Scientist: The target is a DUF1617 family protein from Bacillaceae: MNVSIKHAYLGQVTSLLFDLALKGKESRHRTRFIKLLTERSQDVEEQRKALAEEHAEKDSDGKPAVENEKYVIVDQQAFHDDYEELLNESFVIDGGDHQEMLKTIKRVLDECDKNFSGQEAVVYDYICEQFEGGDE

The starting nanobody, numbered sequentially, is: QVQLQESGGGLVQPGGSLRLSCAASGSDFLIYRMGWYRQAPGKQREQVATIVIVSLKKYADSVKGRFTISRDNAKNTVYLQMNSLKPEDTAVYYCNAIYFDKDDELRESWGQGTQVTVSS

Folding the sequences together gives this model.
């Protein structure tokens, strides 16, 4: 089973899973899965910073110009396009050593009786779809 | 229990800036839900900002565009950058953590608070 999660959804999927009332093996596997998503999110943020630096105006020393603790972006549209591409890339979790965890999360999502509405329902549908494609 | 210690409060003029820090104990800081709350004299404590992972941030309407929450997972620290401060921002600011204990039950911890005063 392989599960693919777009970078844009890492935070919302993490928040949804965090709020589930689980115990025992289900809670341990949920916490392990959240840790993977959070570690990838840290990597994605490092990549965002590198993109921002690449697009930053340079000062007289050749260093990125900074205002209010943010890079001064020369071409906002170019940076936006690169960042959107990064957010549309996916974190792929290979079932290998994670197979039992992924099976647990799939079962938790399939058997979830929590009512979701609004944006939470969109996130729930999204993550459920990612586990449906991974039955290999 | 997770222990929280705030710092960075003080007196500042309107329009000024402050940066609050909150150091958290524990080995699982990466997965804590962190937040900043504030309480003015005679008022209820209110949520200012929360952060899940490095990128999922939420703000009270009264601070959007002026305050930024962030976290440094290597230092077990969460920050609140407060810009364009107004007298109405005067309050004690509290750090908050929601986390799973060793039995995987949700727990909540609060810091002692740090005073922010915005006055001429």
């Amino acid at each position: 089973m392989n599960v693919s999660i777009k970078h844009a959804y890492l935070g919302q999927v993490t928040s949804l899973l965090f709020d589930l009332a689980l115990k025992g093996k289900e809670s341990r596997h949920r916490t392990r899965f959240i840790k993977l998503l959070t570690e990838r999110s840290q990597d994605v943020e490092e990549q965002r910073k590198a993109l921002a630096e690449e697009h930053a105006e340079k000062d007289s020393d050749g260093k990125p110009a900074v205002e209010n603790e943010k890079y001064v972006i020369v071409d906002q549209q170019a940076f936006h396009d690169d960042y959107e591409e990064l957010l549309n890339e996916s974190f792929v979790i290979d079932g290998g050593d994670h197979q039992e965890m992924l099976k647990t999360i799939k079962r938790v999502l399939d058997e979830c009786d929590k009512n979701f509405s609004g944006q939470e329902a969109v996130v729930y549908d999204y993550i459920c779809e990612q586990f449906e494609g991974g039955d290999e | 229990q997770v222990q929280l210690q705030e710092s960075g409060g003080g007196l500042v003029q309107p329009g000024g800036s402050l940066r609050l820090s909150c150091a958290a104990s524990g080995s699982d800081f990466l997965i804590y839900r962190m937040g900043w709350y504030r309480q003015a004299p005679g008022k209820q404590r209110e949520q200012v900002a929360t952060i899940v992972i490095v990128s999922l941030k939420k703000y009270a309407d009264s601070v959007k565009g002026r305050f930024t929450i962030s976290r440094d997972n290597a230092k077990n620290t969460v920050y609140l950058q407060m810009n364009s401060l107004k007298p109405e921002d005067t309050a004690v600011y509290y750090c908050n953590a929601i986390y799973f204990d060793k039995d995987d039950e949700l727990r909540e911890s609060w810091g002692q608070g740090t005073q922010v005063t915005v006055s001429s």

All structures and binding outcomes here are computed, with no experiments behind them.

Should I expect I53P, in CDR2, to boost binding?

Colleague: No, the prediction hardly moves, so the starting design remains the current lead. Ile53 touches the target's Leu10, Gly11, Thr14, Thr38 and Ser41, while proline keeps only Thr38. The nanobody repositions, and new contacts elsewhere may compensate.

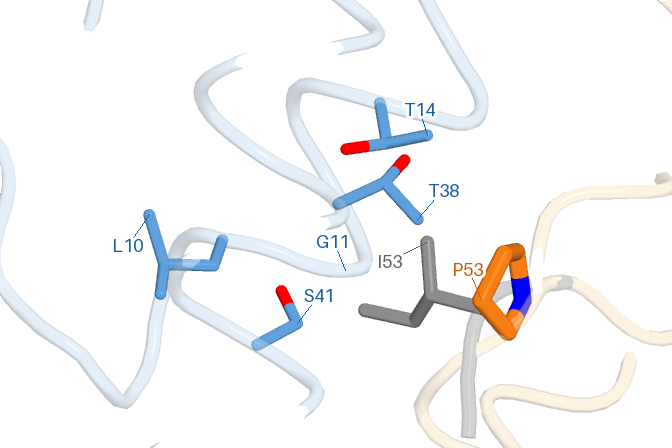
I53P, old side chain gray and new orange, with target Leu10, Gly11, Thr14, Thr38 and Ser41 in blue. The close-ups each come from a single predicted structure, whose polar contacts are dashed; a bond that most other predictions lack is treated as absent in the text.

Scientist: Is Y32P, in CDR1, likely to strengthen binding?

Colleague: Yes, likely, and this mutant becomes the current lead. Tyr32 has no lasting contact, whereas proline rests against the target's Phe18 and Thr38 in a shifted pose. Its compact, rigid ring may shape the loop favorably.

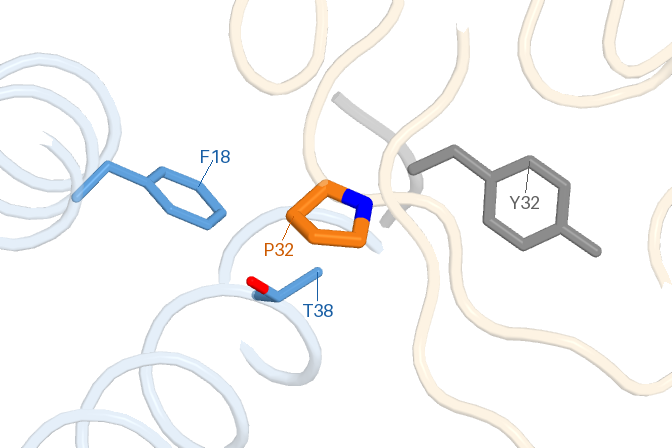
Y32P near target Phe18 and Thr38, with the old binder overlaid on the new pose.

Scientist: What does P32F do to the strength of the complex?

Colleague: It is predicted to weaken it, so proline stays. The pose moves again, and phenylalanine loses both of proline's contacts. Like tyrosine, this large aromatic ring finds no stable place on the target.

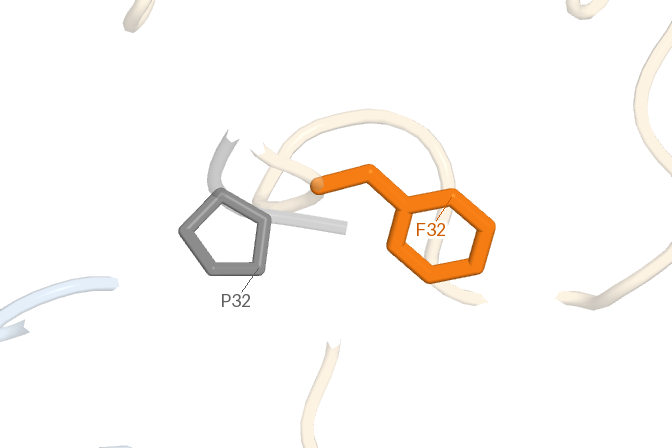
P32F, with the old binder overlaid on the new pose and no target residue close enough to show.

Scientist: Would I53V be a step backward for this binder?

Colleague: No, in the model it is more like standing still, and we keep isoleucine. Ile53 now touches the target's Thr38 and Ser41, and the shorter valine trades Thr38 for Gln42. Neither nonpolar side chain can hydrogen-bond to these polar neighbors.

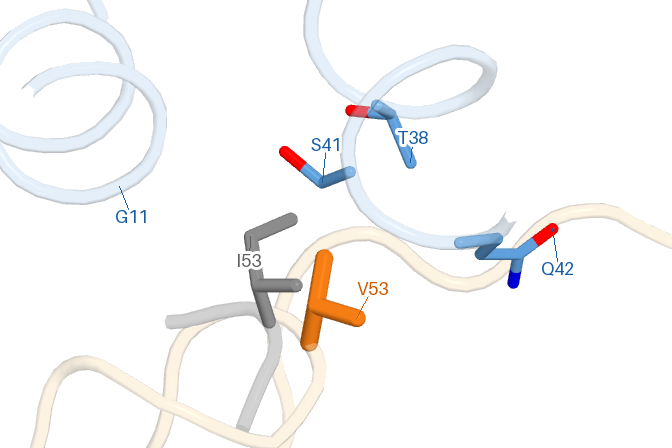
I53V beside target Gly11, Thr38, Ser41 and Gln42.

Scientist: Should I expect I53Q to boost binding?

Colleague: Yes, a boost is likely, and it joins Y32P in the current lead. Glutamine keeps the contacts with the target's Thr38 and Ser41, reaches Gly11 and Thr14, and hydrogen-bonds to both threonines. Its amide seems well matched to their hydroxyl groups.

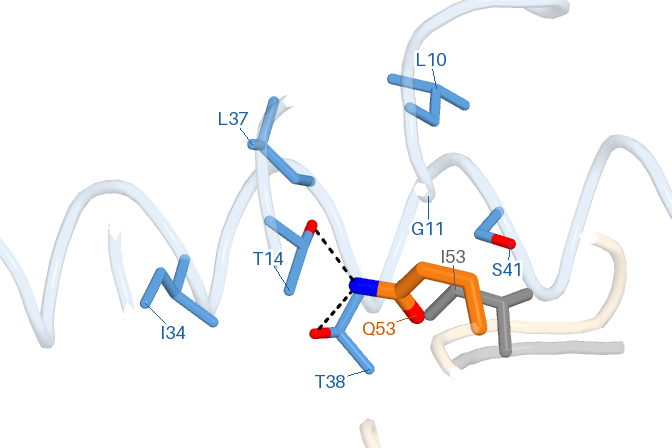
I53Q among target residues including Gly11, Thr14, Thr38 and Ser41.

Scientist: Is L106T, in CDR3, likely to strengthen binding?

Colleague: No, it probably weakens it, so leucine stays. Leu106 lies against the target's Phe18 and Thr31, but threonine only grazes Thr31. Shorter and more polar, it is presumably a poorer partner for the aromatic ring.

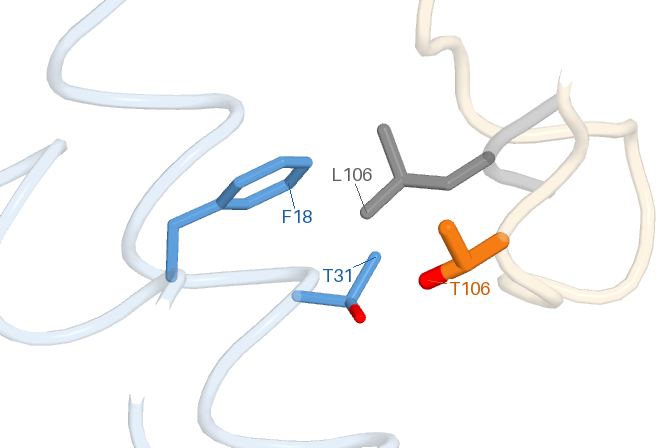
L106T beside target Phe18 and Thr31.

Scientist: What does I31P, in CDR1, do to the strength of the complex?

Colleague: The model has it weakening, and we drop the change. Ile31 only brushes the target's Thr38, and proline makes no persistent contact. The binder's neighboring Leu30 loses its hold on the target's Lys35, Thr38 and Glu39, suggesting that proline here distorts the loop.

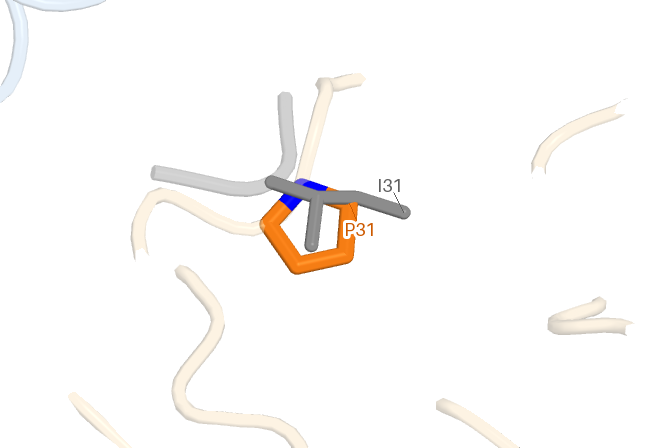
I31P, with no target residue close enough to show.

Scientist: Would I31S be a step backward?

Colleague: No, it is a predicted step forward and enters the current lead. Serine, like isoleucine, just skims the target's Thr38, so its own contacts don't explain the gain. Perhaps a small, unconstrained residue lets its neighbors settle: the binder's Pro32, Asn73 and Phe100 gain contacts with the target's Ile34, Gln42 and Thr38, respectively.

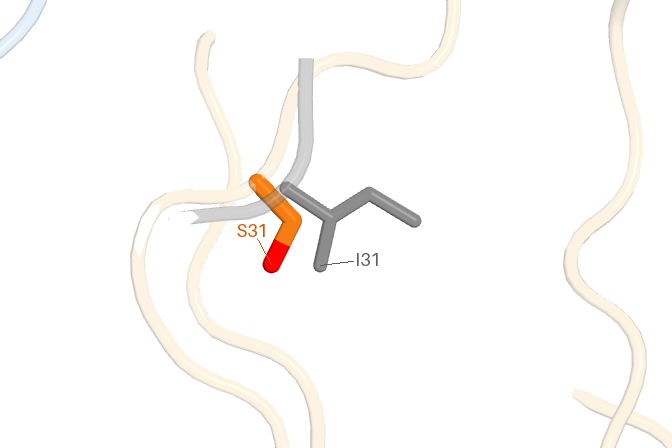
I31S, with no target residue near enough to draw.

Scientist: Should I expect L30Q, next door, to boost binding?

Colleague: No, expect about the same, so we keep leucine. Leu30 spreads across the target's Lys35, Thr38, Glu39 and Gln42. Glutamine exchanges that packing for a hydrogen bond to Gln42, apparently an even trade.

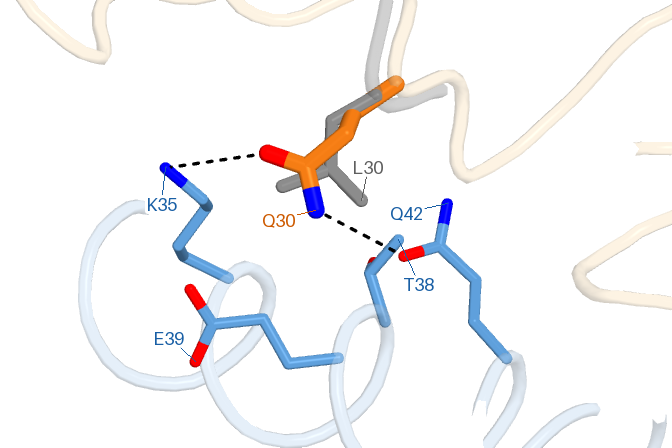
L30Q beside target Lys35, Thr38, Glu39 and Gln42.

Scientist: Is F100Q, in CDR3, likely to strengthen binding?

Colleague: No, it probably weakens it greatly, and phenylalanine stays. Phe100 covers Thr31, Ile34, Lys35 and Thr38 along a target helix. Glutamine hydrogen-bonds to the Thr31 backbone but loses Ile34 and Thr38. That bond seems a poor replacement for a broad hydrophobic ring.

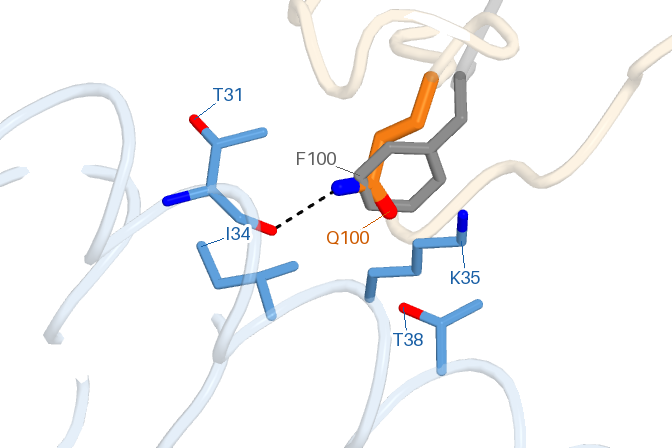
F100Q beside target Thr31, Ile34, Lys35 and Thr38.

Scientist: What does P32Q do to the strength of the complex?

Colleague: It is predicted to weaken it sharply, so we retain proline. Pro32 now sits against the target's Ile34, while glutamine holds on to nothing, and the binder's Leu30 loses contacts too. Since the aromatics also fare worse here, proline's small size or backbone restraint probably matters.

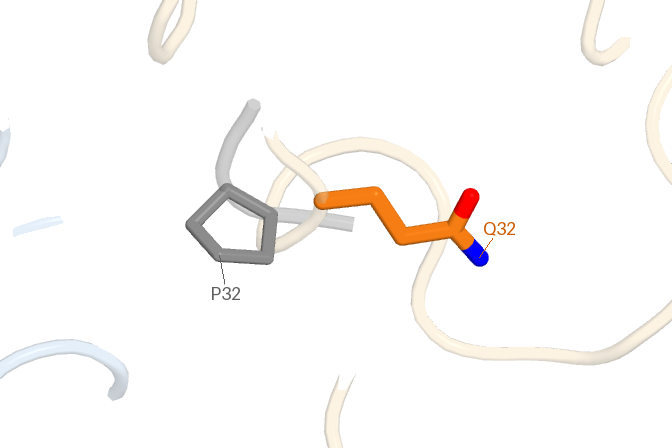
P32Q, with the old binder overlaid on the new pose and no target residue near enough to draw.

Scientist: Would V52G, in CDR2, be a step backward?

Colleague: Yes, predicted binding worsens a great deal, so valine stays. Val52 nestles against the target's Gly11, Thr14 and Ser15, and glycine loses all three. Removing the side chain probably leaves a gap over these small residues and may loosen the loop.

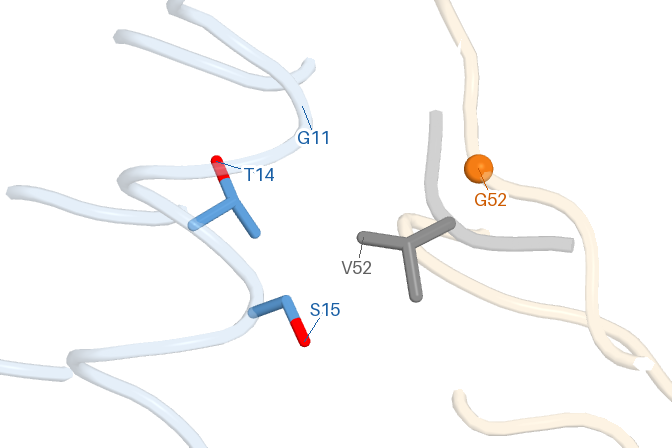
V52G beside target Gly11, Thr14 and Ser15.

Scientist: Should I expect L30Y to boost binding?

Colleague: No, expect a decline, which leaves the current lead unchanged. Tyrosine keeps leucine's contacts with the target's Glu39 and Gln42 but gives up Lys35 and Thr38. A flat, rigid ring may follow this helix less closely.

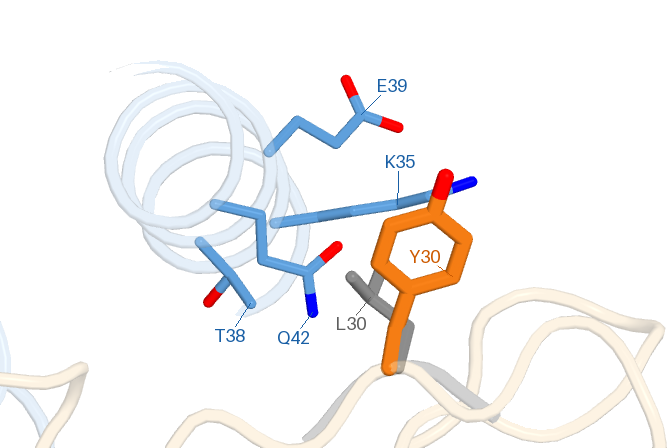
L30Y beside target Lys35, Thr38, Glu39 and Gln42.

Scientist: Is V52I likely to strengthen binding?

Colleague: No, it is probably neutral, and we keep valine. Isoleucine touches the same target residues, Gly11, Thr14 and Ser15. Either branched hydrophobic side chain appears to fill the space adequately.

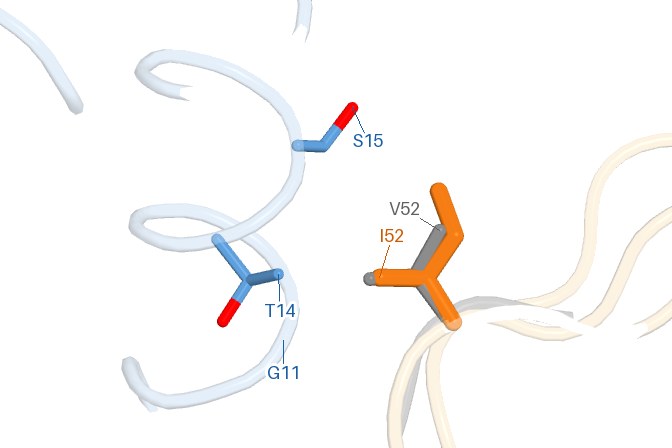
V52I beside target Gly11, Thr14 and Ser15.

Scientist: What does L30W do to the strength of the complex?

Colleague: It weakens it severely in the prediction, so leucine stays. Of leucine's partners on the target, tryptophan keeps only Glu39. With glutamine tolerated and tyrosine worse, ring bulk looks like the problem.

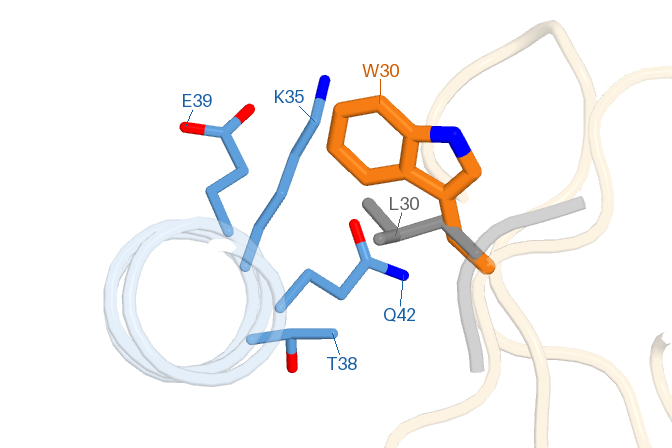
L30W beside target Lys35, Thr38, Glu39 and Gln42.

Scientist: Would R33Y, in CDR1, be a step backward?

Colleague: No, predicted binding stays about level, and arginine remains. Arg33 forms a salt bridge with the target's Asp19 in the starting design, but in the current lead it merely brushes Phe18. Tyrosine makes no lasting contact, so there seems little to lose or gain.

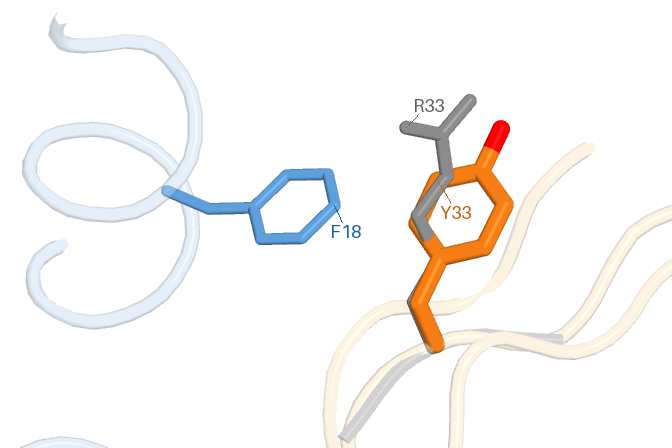
R33Y near target Phe18.

Scientist: Should I expect Q53G to boost binding?

Colleague: No, expect a decline, so glutamine stays. Glycine gives up all of its packing and both hydrogen bonds, to the target's Thr14 and Thr38. That supports the idea that the glutamine side chain itself contributes.

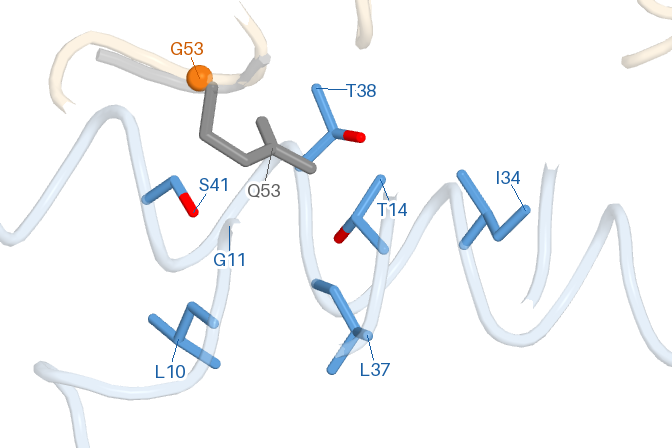
Q53G among target residues including Gly11, Thr14, Thr38 and Ser41.

Scientist: Which design comes out best overall?

Colleague: I31S+Y32P+I53Q, which has a confidently modelled interface and is predicted to bind far better than the start: QVQLQESGGGLVQPGGSLRLSCAASGSDFLSPRMGWYRQAPGKQREQVATIVQVSLKKYADSVKGRFTISRDNAKNTVYLQMNSLKPEDTAVYYCNAIYFDKDDELRESWGQGTQVTVSS

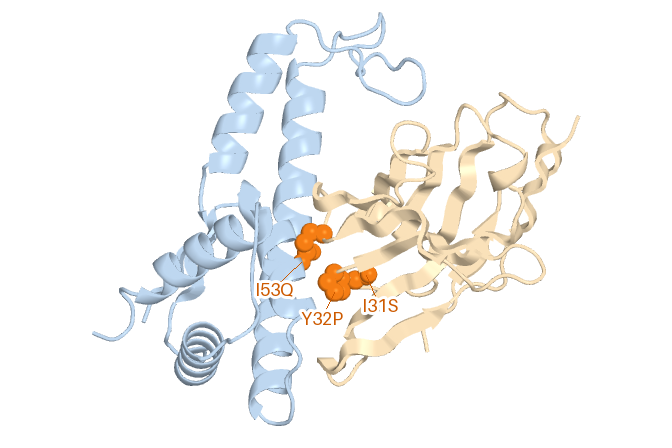
The final complex, target pale blue and binder pale orange, with the side chains changed by I31S+Y32P+I53Q as orange spheres.

Scientist: So what does this target want from a binder?

Colleague: The predictions favor close packing on its helices, with well-placed hydrogen bonds. In CDR2, that means valine or isoleucine at 52, over the target's Gly11, Thr14 and Ser15, and glutamine at 53, bonding to Thr14 and Thr38. In CDR3, they favor phenylalanine at 100, across the target's Thr31, Ile34, Lys35 and Thr38, and leucine at 106, against Phe18. CDR1 does best with leucine or glutamine at 30, serine at 31 and proline at 32, while 33 accepts arginine or tyrosine. The binder's Asp72 and Asp104 also form modelled salt bridges with the target's Lys49 and Lys35, though no mutant tests them.

The predictions argue against large rings at binder position 30, proline at 31, aromatics or glutamine at 32, glycine at 52 or 53, and smaller polar replacements at 100 or 106.